# Mutating an antibody Fv against a Hahella MerR-type protein

The target is the HTH merR-type domain-containing protein from Hahella.

Target sequence: MAREIKIDVTYSFTLGELSDRAGVSPDFILELVDLGVLEPTRKDKVLIFESRSLARLQRARRLQRDLDVNLPGIAMCLDLLDEIKQLRWEIDNLRRLHKSEFEE

Starting heavy (HC) and light (LC) chains, each numbered sequentially: VH: QVQLEQSGAEVKKPGSSVKVSCKASGPNAGIQFISWVRQAPGQGLEWMGRIFPLLEIANYAQKFQGRVTFTADKSTATSYMELRSLKSEDTAVYYCARRLQARFINGFGVWGLGTTVTVSS VL: DIVMTQSPLSLPVIPGEPASISCRSSQSLVYSGGNTSLDWYLQKPGQSPQLLIYLVSKRFSGVPDRFSGSGSGTDFTLTISRVEAEDVGVYYCLQRLGVSLITFGGGTKLEIK

Modelled complex:
């Protein structure tokens, strides 16, 4: 029986579409671009944002709205959250390898 | 080596306008905010506003609203500051500046060499 | 409008001695996240300003560790532990509370006696 593989589908947004979808002003998005928190691609006269940017932007909005964190603090929080996610992934991998070695 | 290249010195009469250019170079030219800062002789620095060149989205300091216009040429990554209805007190060095594109560095890490504008009758 | 007041206006110093420059804001610069966007710049004679310190206390790349920044709320200080001849110039603080609320201090001229 063939196993289904989940494939991520990449969606693109313009600045206006991203602003509308995330419920934030274009200025807020451009601040995050200027800080390097969001890394859009230039295509001619337009900035193109991938779906990953939407997820980061939504998290940034929650930090600002719910915790009143300023832009430098948002950038720091997002970097720390990414690091925690990476470390958790590494711990899970080490646990799987350890369990695999001892089950046989 | 110069990441922000500004146009040369200008001498203007009162009541006229001046347009100063700032050309950005590098892989992110045009997709970084460019701020404009002026400095009158013997005086301090004064932030005038900023522009996101690719999209021509600008924010102006309240003092300059109505008198200054920021524009950009997307093909050359060149930003422009136009100041209208010049007075003698507009005599100053006009700088463009931007942040380094690195997280947490919020300050203006890159500066142009400045453009001297002299307003005299 | 936020006013940034620097003192002293002029600071003559003997090389090798410490120097301290004060910057005070007309209102608190504290966010709930704890980060304050307060910069220090040096403008050497005939040159463009250069960034020294950002976020109150973070040294910009290449800035010697004899430069340090401190403060909170309304009161901020730039300290030079041992002034050198190359430190001559005008020092400016800058605050940023938002997109259009950016203000420089009036400047402090550091001179060698």

All structures and outcomes here come from comparing computed models of the interface, and none is measured.

## Round 1

HC A29 has a backbone hydrogen bond to target R42, HC I31 grazes target V33, R42 and L47, and HC L55 rests on target L30. What does HC A29T + I31N + L55F do?

Prediction: The modelled interface deteriorates. The binder cannot be placed reliably, so contacts offer no explanation. The starting Fv remains the working design.

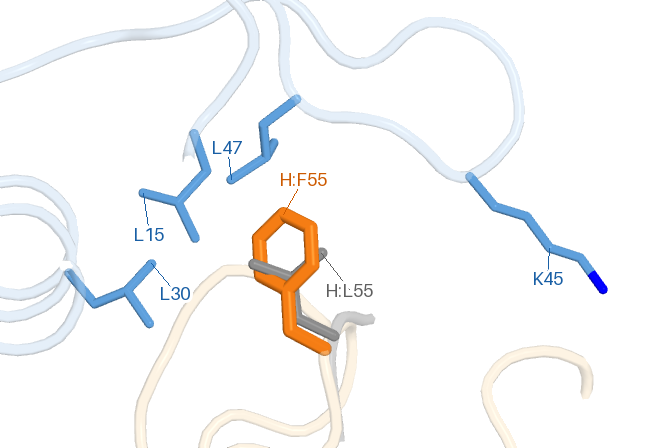
HC L55F near target L15, L30, K45 and L47, with the old side chain gray, the new one orange and target residues blue. Dashes in these pictures mark polar contacts in a single prediction; the discussion ignores those that don't recur across predictions.

## Round 2

LC S32 hydrogen-bonds to the backbone of target L67 and D68, LC N35 has a backbone hydrogen bond to target N70, and LC L55 meets target P72. How does LC S32D + N35G + L55F fare?

Prediction: Predicted binding is weaker. LC F55 still meets target P72, but LC D32 and G35 make no lasting contact. The lost hydrogen bonds are a plausible cause.

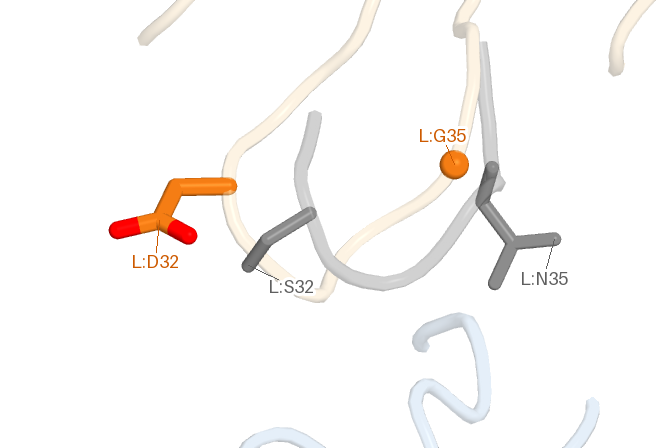
LC S32D + N35G, with the old binder overlaid on the new pose and no target residue near enough to draw.

## Round 3

HC L55 lies against target L30. What happens with HC L55F alone?

Prediction: The variant is predicted to bind much more weakly. Its placement is uncertain, but branched leucine may fit this hydrophobic spot better than a flat ring.

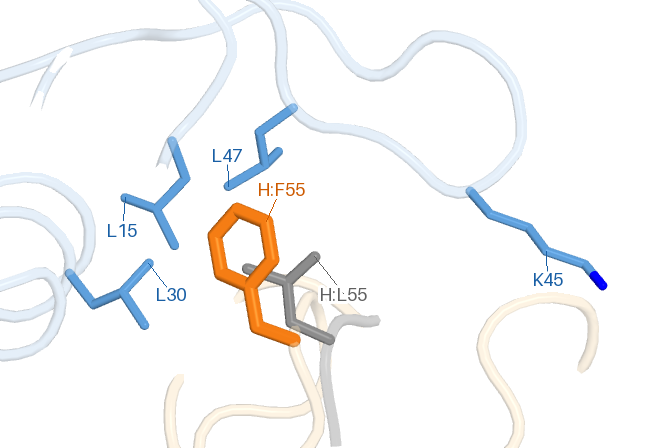
HC L55F, overlaid on the earlier pose, with target L15, L30, K45 and L47.

## Round 4

HC I31 skims target V33, R42 and L47, HC L55 contacts target L30, and HC F104 covers target A75, M76 and D79. What follows from HC I31D + L55W + F104R?

Prediction: The set is predicted to destabilize the complex. HC D31 and R104 form salt bridges with target R42 and D79, respectively. HC W55 contacts target L47, while HC F52 loses that residue and HC L54 loses target K45. The new charge pairs may not repay the disturbed packing.

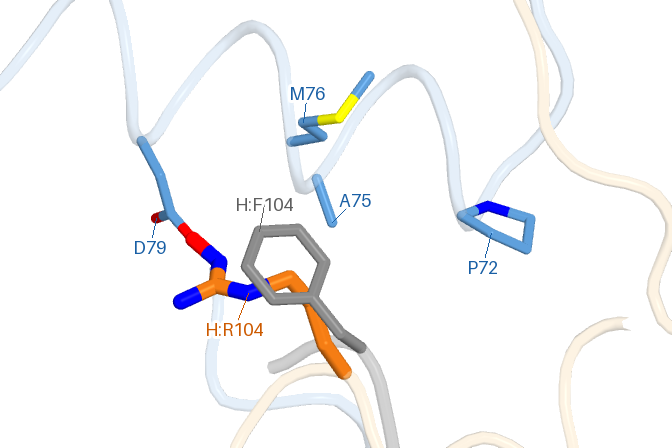
HC F104R beside target P72, A75, M76 and D79.

## Round 5

HC R103 pairs with target D79 and hydrogen-bonds to the backbone of target G36, near the like charge of target R56. LC Y31 contacts target N70, and LC S32 bonds to the backbone of target L67 and D68. What about HC R103M + LC Y31I + LC S32A?

Prediction: Predicted binding is far weaker, with no dependable pose. All three mutations remove polar groups, so lost polar contacts may be responsible.

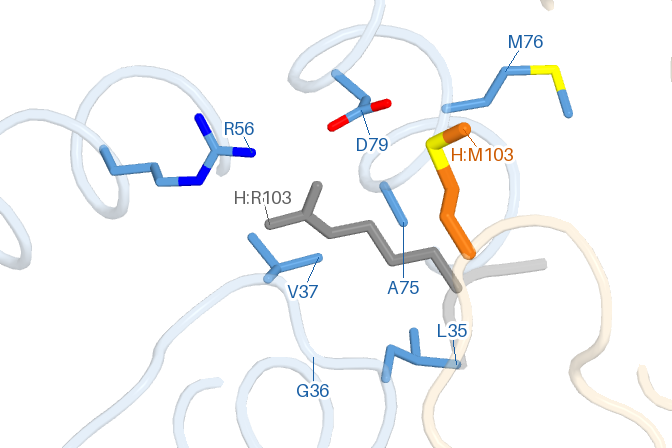
HC R103M among target G36, R56, A75 and D79.

## Round 6

HC F52 touches target L30 and L47, HC I57 also touches target L30, and LC N35 has its backbone bond to target N70. How does HC F52I + HC I57V + LC N35I compare?

Prediction: The modelled interface deteriorates sharply, and the binder's position is unresolved. Shrinking two side chains may leave target L30 poorly covered, though neither mutation is isolated.

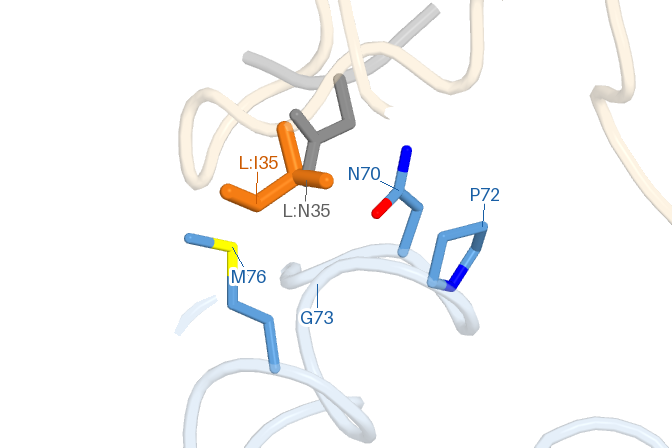
LC N35I near target N70, P72, G73 and M76.

## Round 7

HC R99 forms salt bridges with target E31 and D34 and leans on target L35. What is the effect of HC R99G?

Prediction: This mutation is predicted to destabilize the complex severely, leaving no trustworthy pose. Glycine offers neither charge nor reach to this acidic helix, and it may also loosen the binder's loop.

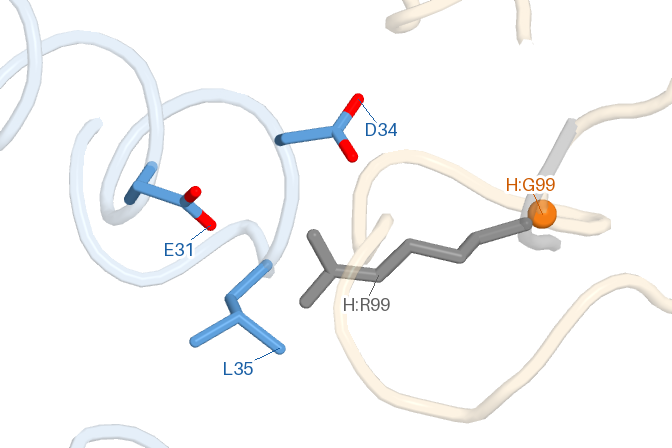
HC R99G, overlaid on the earlier pose, with target E31, D34 and L35.

## Round 8

HC L54, in CDR-H2, sits against target R42, K45 and L47. What does HC L54F bring?

Prediction: The variant is predicted to bind more tightly and becomes the working design. HC F54 keeps those neighbours and adds target V46. Target R42 gains a backbone hydrogen bond from HC P27 and firmer contact with HC I31, and HC F52 reaches target V33. HC R103 leaves target G36 and the like-charged R56. The broader ring probably covers the target's strands and their connecting loop more fully.

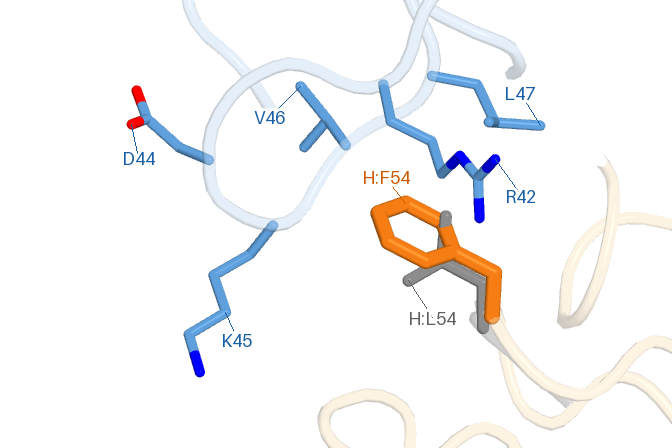
HC L54F with target R42, D44, K45, V46 and L47.

## Round 9

HC G30 has no persistent contact, HC I31 rests on target R42, and HC I57 meets target L30. Where does HC G30L + I31T + I57Y lead?

Prediction: Predicted binding is stronger, and all three mutations join the working design. HC Y57 spreads over target P26, D27 and L30 and hydrogen-bonds to that aspartate. HC T31 stays on target R42, which HC L30 only brushes. HC R103 regains its bond to target G36 and reaches target A75, again near target R56. Hydrogen bonds from HC P27 and A29 to target R42, and from LC S32 to target L67, disappear. Tyrosine's ring and hydroxyl plausibly help, but the gain belongs to the set.

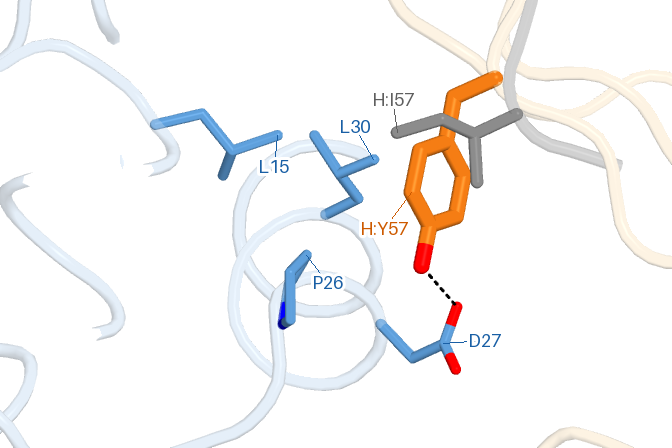
HC I57Y with target L15, P26, D27 and L30.

## Round 10

HC Q32, in CDR-H1, only grazes target D34. What does HC Q32S do?

Prediction: The modelled interface deteriorates. Serine makes the same marginal contact, so the contacts do not explain the loss.

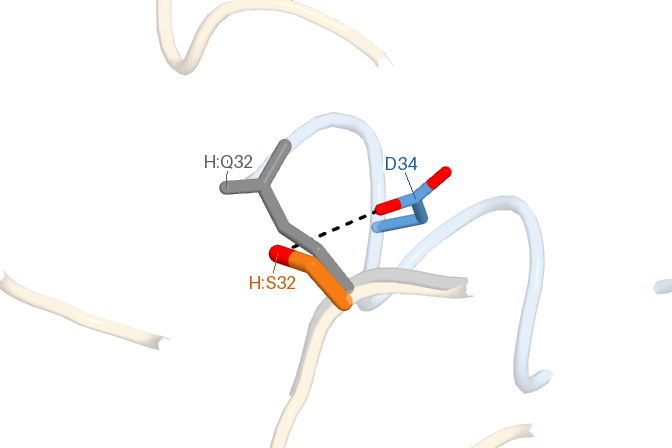
HC Q32S beside target D34.

## Round 11

HC Q32 and LC Y31 lightly touch target D34 and D68, respectively, while HC F54 covers target R42, K45, V46 and L47. How does HC Q32R + HC F54L + LC Y31N fare?

Prediction: The variant is predicted to bind more weakly. HC R32 hydrogen-bonds to the backbone of target V33 and D34, but HC L54 misses target V46, HC T31 loses target R42, and LC N31 has no steady partner. Undoing round 8 probably contributes.

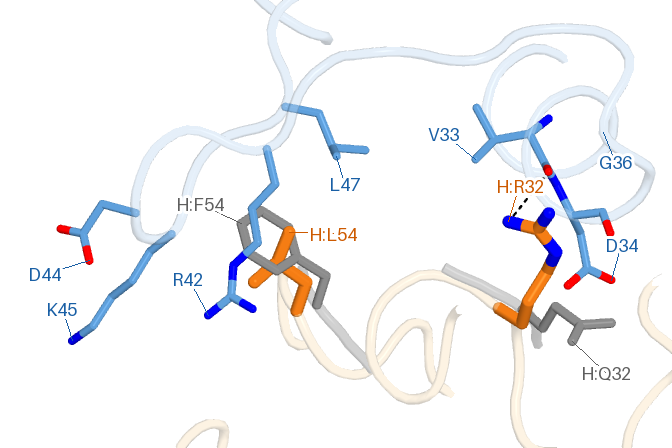
HC F54L + Q32R with target V33, D34, R42, K45 and L47.

## Round 12

LC G33, in CDR-L1, just reaches target Q64. What comes of LC G33N?

Prediction: Predicted binding is essentially unchanged, and the working design keeps glycine. Asparagine also merely brushes target Q64, apparently adding little.

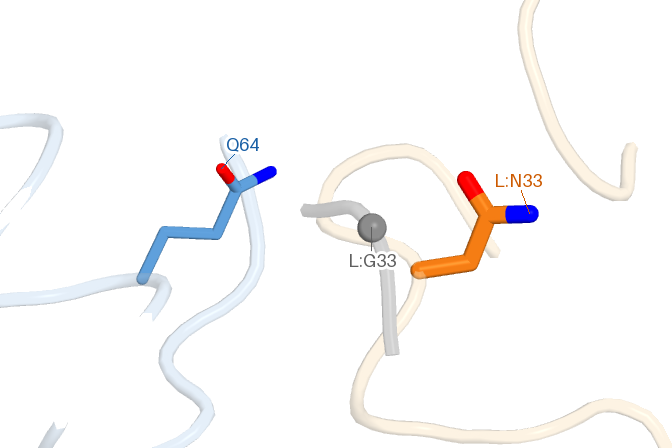
LC G33N beside target Q64.

## Round 13

HC Y57 engages target P26, D27 and L30, HC R99 pairs with target D34 and touches target L35, and LC G34 shares a backbone hydrogen bond with target L71. What about HC Y57R + HC R99N + LC G34K?

Prediction: The modelled interface deteriorates greatly, and no reliable arrangement emerges. Removing the charge at HC 99 echoes round 7, though the other mutations may add to the loss.

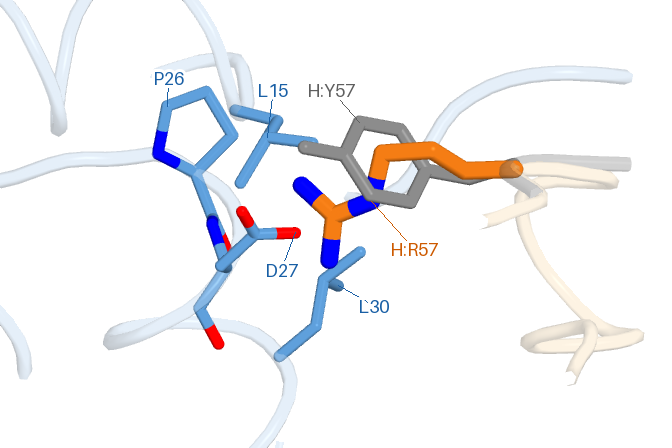
HC Y57R, overlaid on the earlier pose, with target L15, P26, D27 and L30.

## Round 14

HC L55 contacts target L30 and L47, HC R99 engages target D34 and L35, and HC F104 lies on target A75 and M76. What follows from HC L55Q + R99K + F104L?

Prediction: Predicted binding is weaker. HC K99 keeps the salt bridge but loses target L35, HC L104 holds only target M76, and HC Q55 trades target L30 for L15. LC S32 regains bonds to the backbone of target L67 and D68, seemingly too little to offset the thinner hydrophobic packing.

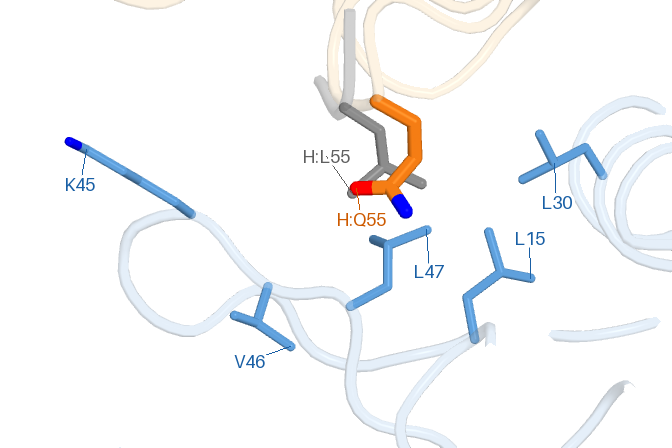
HC L55Q among target L15, L30, K45, V46 and L47.

## Round 15

HC F33 lies along target L30, E31 and D34, with a backbone bond to the last. HC R103 bridges target E39 and D79, and HC F104 contacts target A75 and M76. How does HC F33W + R103N + F104S compare?

Prediction: The variant is predicted to bind far more weakly and has no clear pose. Stripping a charge and a ring from CDR-H3 may be costly, and tryptophan may crowd the target helix.

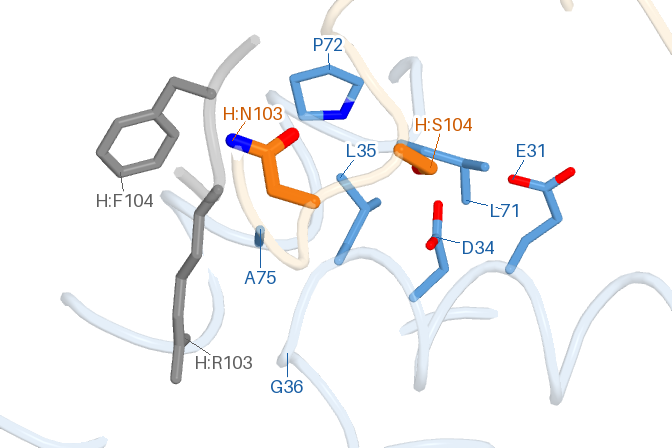
HC R103N + F104S, overlaid on the earlier pose, with target L35, G36, P72 and A75.

## Round 16

HC F52 nestles against target L30, V33 and L47, HC Y57 against target P26, D27 and L30, and HC F104 against target A75 and M76. What does HC F52Y + Y57I + F104M do?

Prediction: The set is predicted to destabilize the complex greatly, leaving the new contacts uncertain. These side chains remain largely hydrophobic, which suggests that shape and hydroxyl placement also matter.

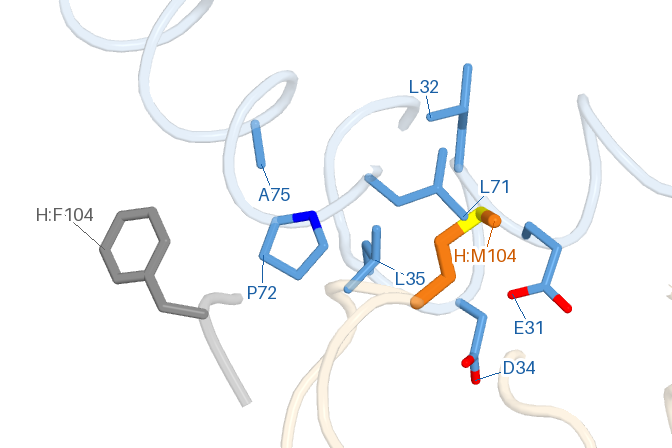
HC F104M, overlaid on the earlier pose, with target L35, L71, P72 and A75.

## Round 17

HC F33 contacts target L30, E31 and D34, HC Y57 covers target P26, D27 and L30, and HC N106 touches target P72. What is the effect of HC F33N + Y57V + N106W?

Prediction: Predicted binding is much weaker, and the binder finds no convincing position. Losing two rings around target L30 is a possible cause, as is the added bulk at HC 106.

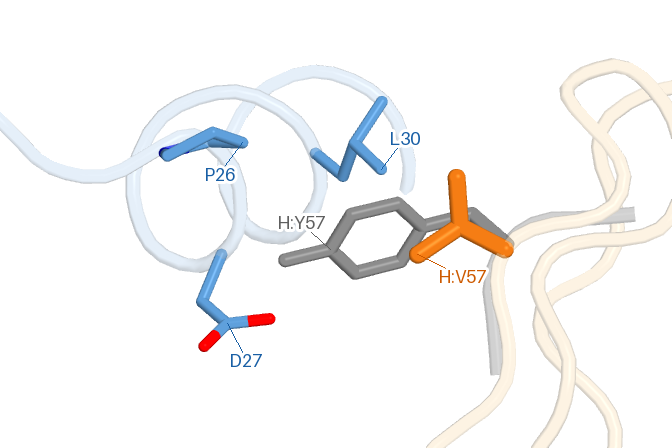
HC Y57V, overlaid on the earlier pose, with target P26, D27 and L30.

## Round 18

HC L30 skims target R42, HC T31 rests on it, and LC L55 meets target P72. Where does HC L30E + HC T31N + LC L55Y lead?

Prediction: The modelled interface deteriorates. HC E30 forms a salt bridge with target R42, and LC Y55 adds target N70. However, HC N31 leaves target R42 and HC N106 loses target P72. As in round 4, a new charge pair may not compensate for lost packing.

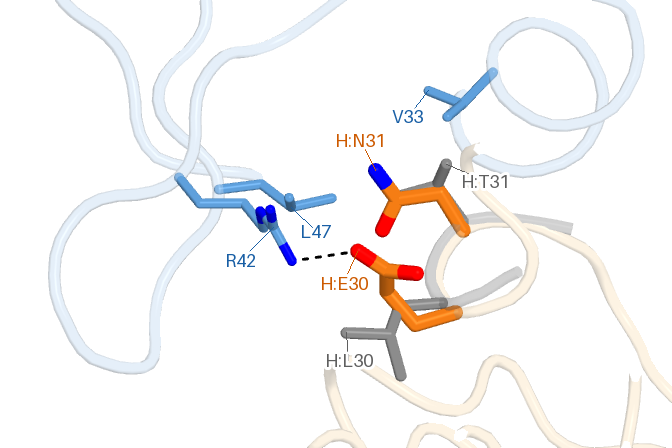
HC T31N + L30E with target V33, R42 and L47.

## The resulting design

The best design is the working design from round 9, carrying HC G30L + I31T + L54F + I57Y. Its predicted binding is far stronger than the starting design's, and its interface is modelled with moderate confidence.

Final sequence: VH: QVQLEQSGAEVKKPGSSVKVSCKASGPNALTQFISWVRQAPGQGLEWMGRIFPFLEYANYAQKFQGRVTFTADKSTATSYMELRSLKSEDTAVYYCARRLQARFINGFGVWGLGTTVTVSS VL: DIVMTQSPLSLPVIPGEPASISCRSSQSLVYSGGNTSLDWYLQKPGQSPQLLIYLVSKRFSGVPDRFSGSGSGTDFTLTISRVEAEDVGVYYCLQRLGVSLITFGGGTKLEIK

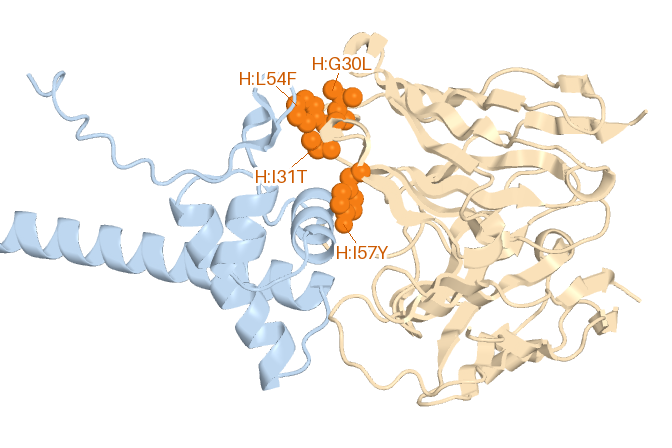
The whole final complex, with the target pale blue, the binder pale orange and the side chains that differ from the start as orange spheres.

## What this target wants from a binder

The predictions favor broad, largely aromatic coverage of target L30 and the strands bearing target R42, V46 and L47. HC F33, F52, F54, L55 and Y57 supply it. Single mutations support phenylalanine over leucine at HC 54 and the reverse at HC 55, so a ring's value depends on its exact position. Evidence for the other rings, including the tyrosine bonded to target D27, comes from combined mutations.

They also favor long, positive side chains facing the target's acids: HC R99 at target D34 and, less directly tested, HC R103 at target E39 and D79. HC R50 pairs with target E31 but is never varied. HC F104 adds a ring over target A75 and M76, while HC N106 and LC L55 meet target P72.

The predictions argue against removing the CDR-H3 arginines, shrinking the aromatic contacts, or giving up packing for new salt bridges to target R42. Even lightly engaged positions deserve care, since shortening HC Q32 to serine weakens predicted binding.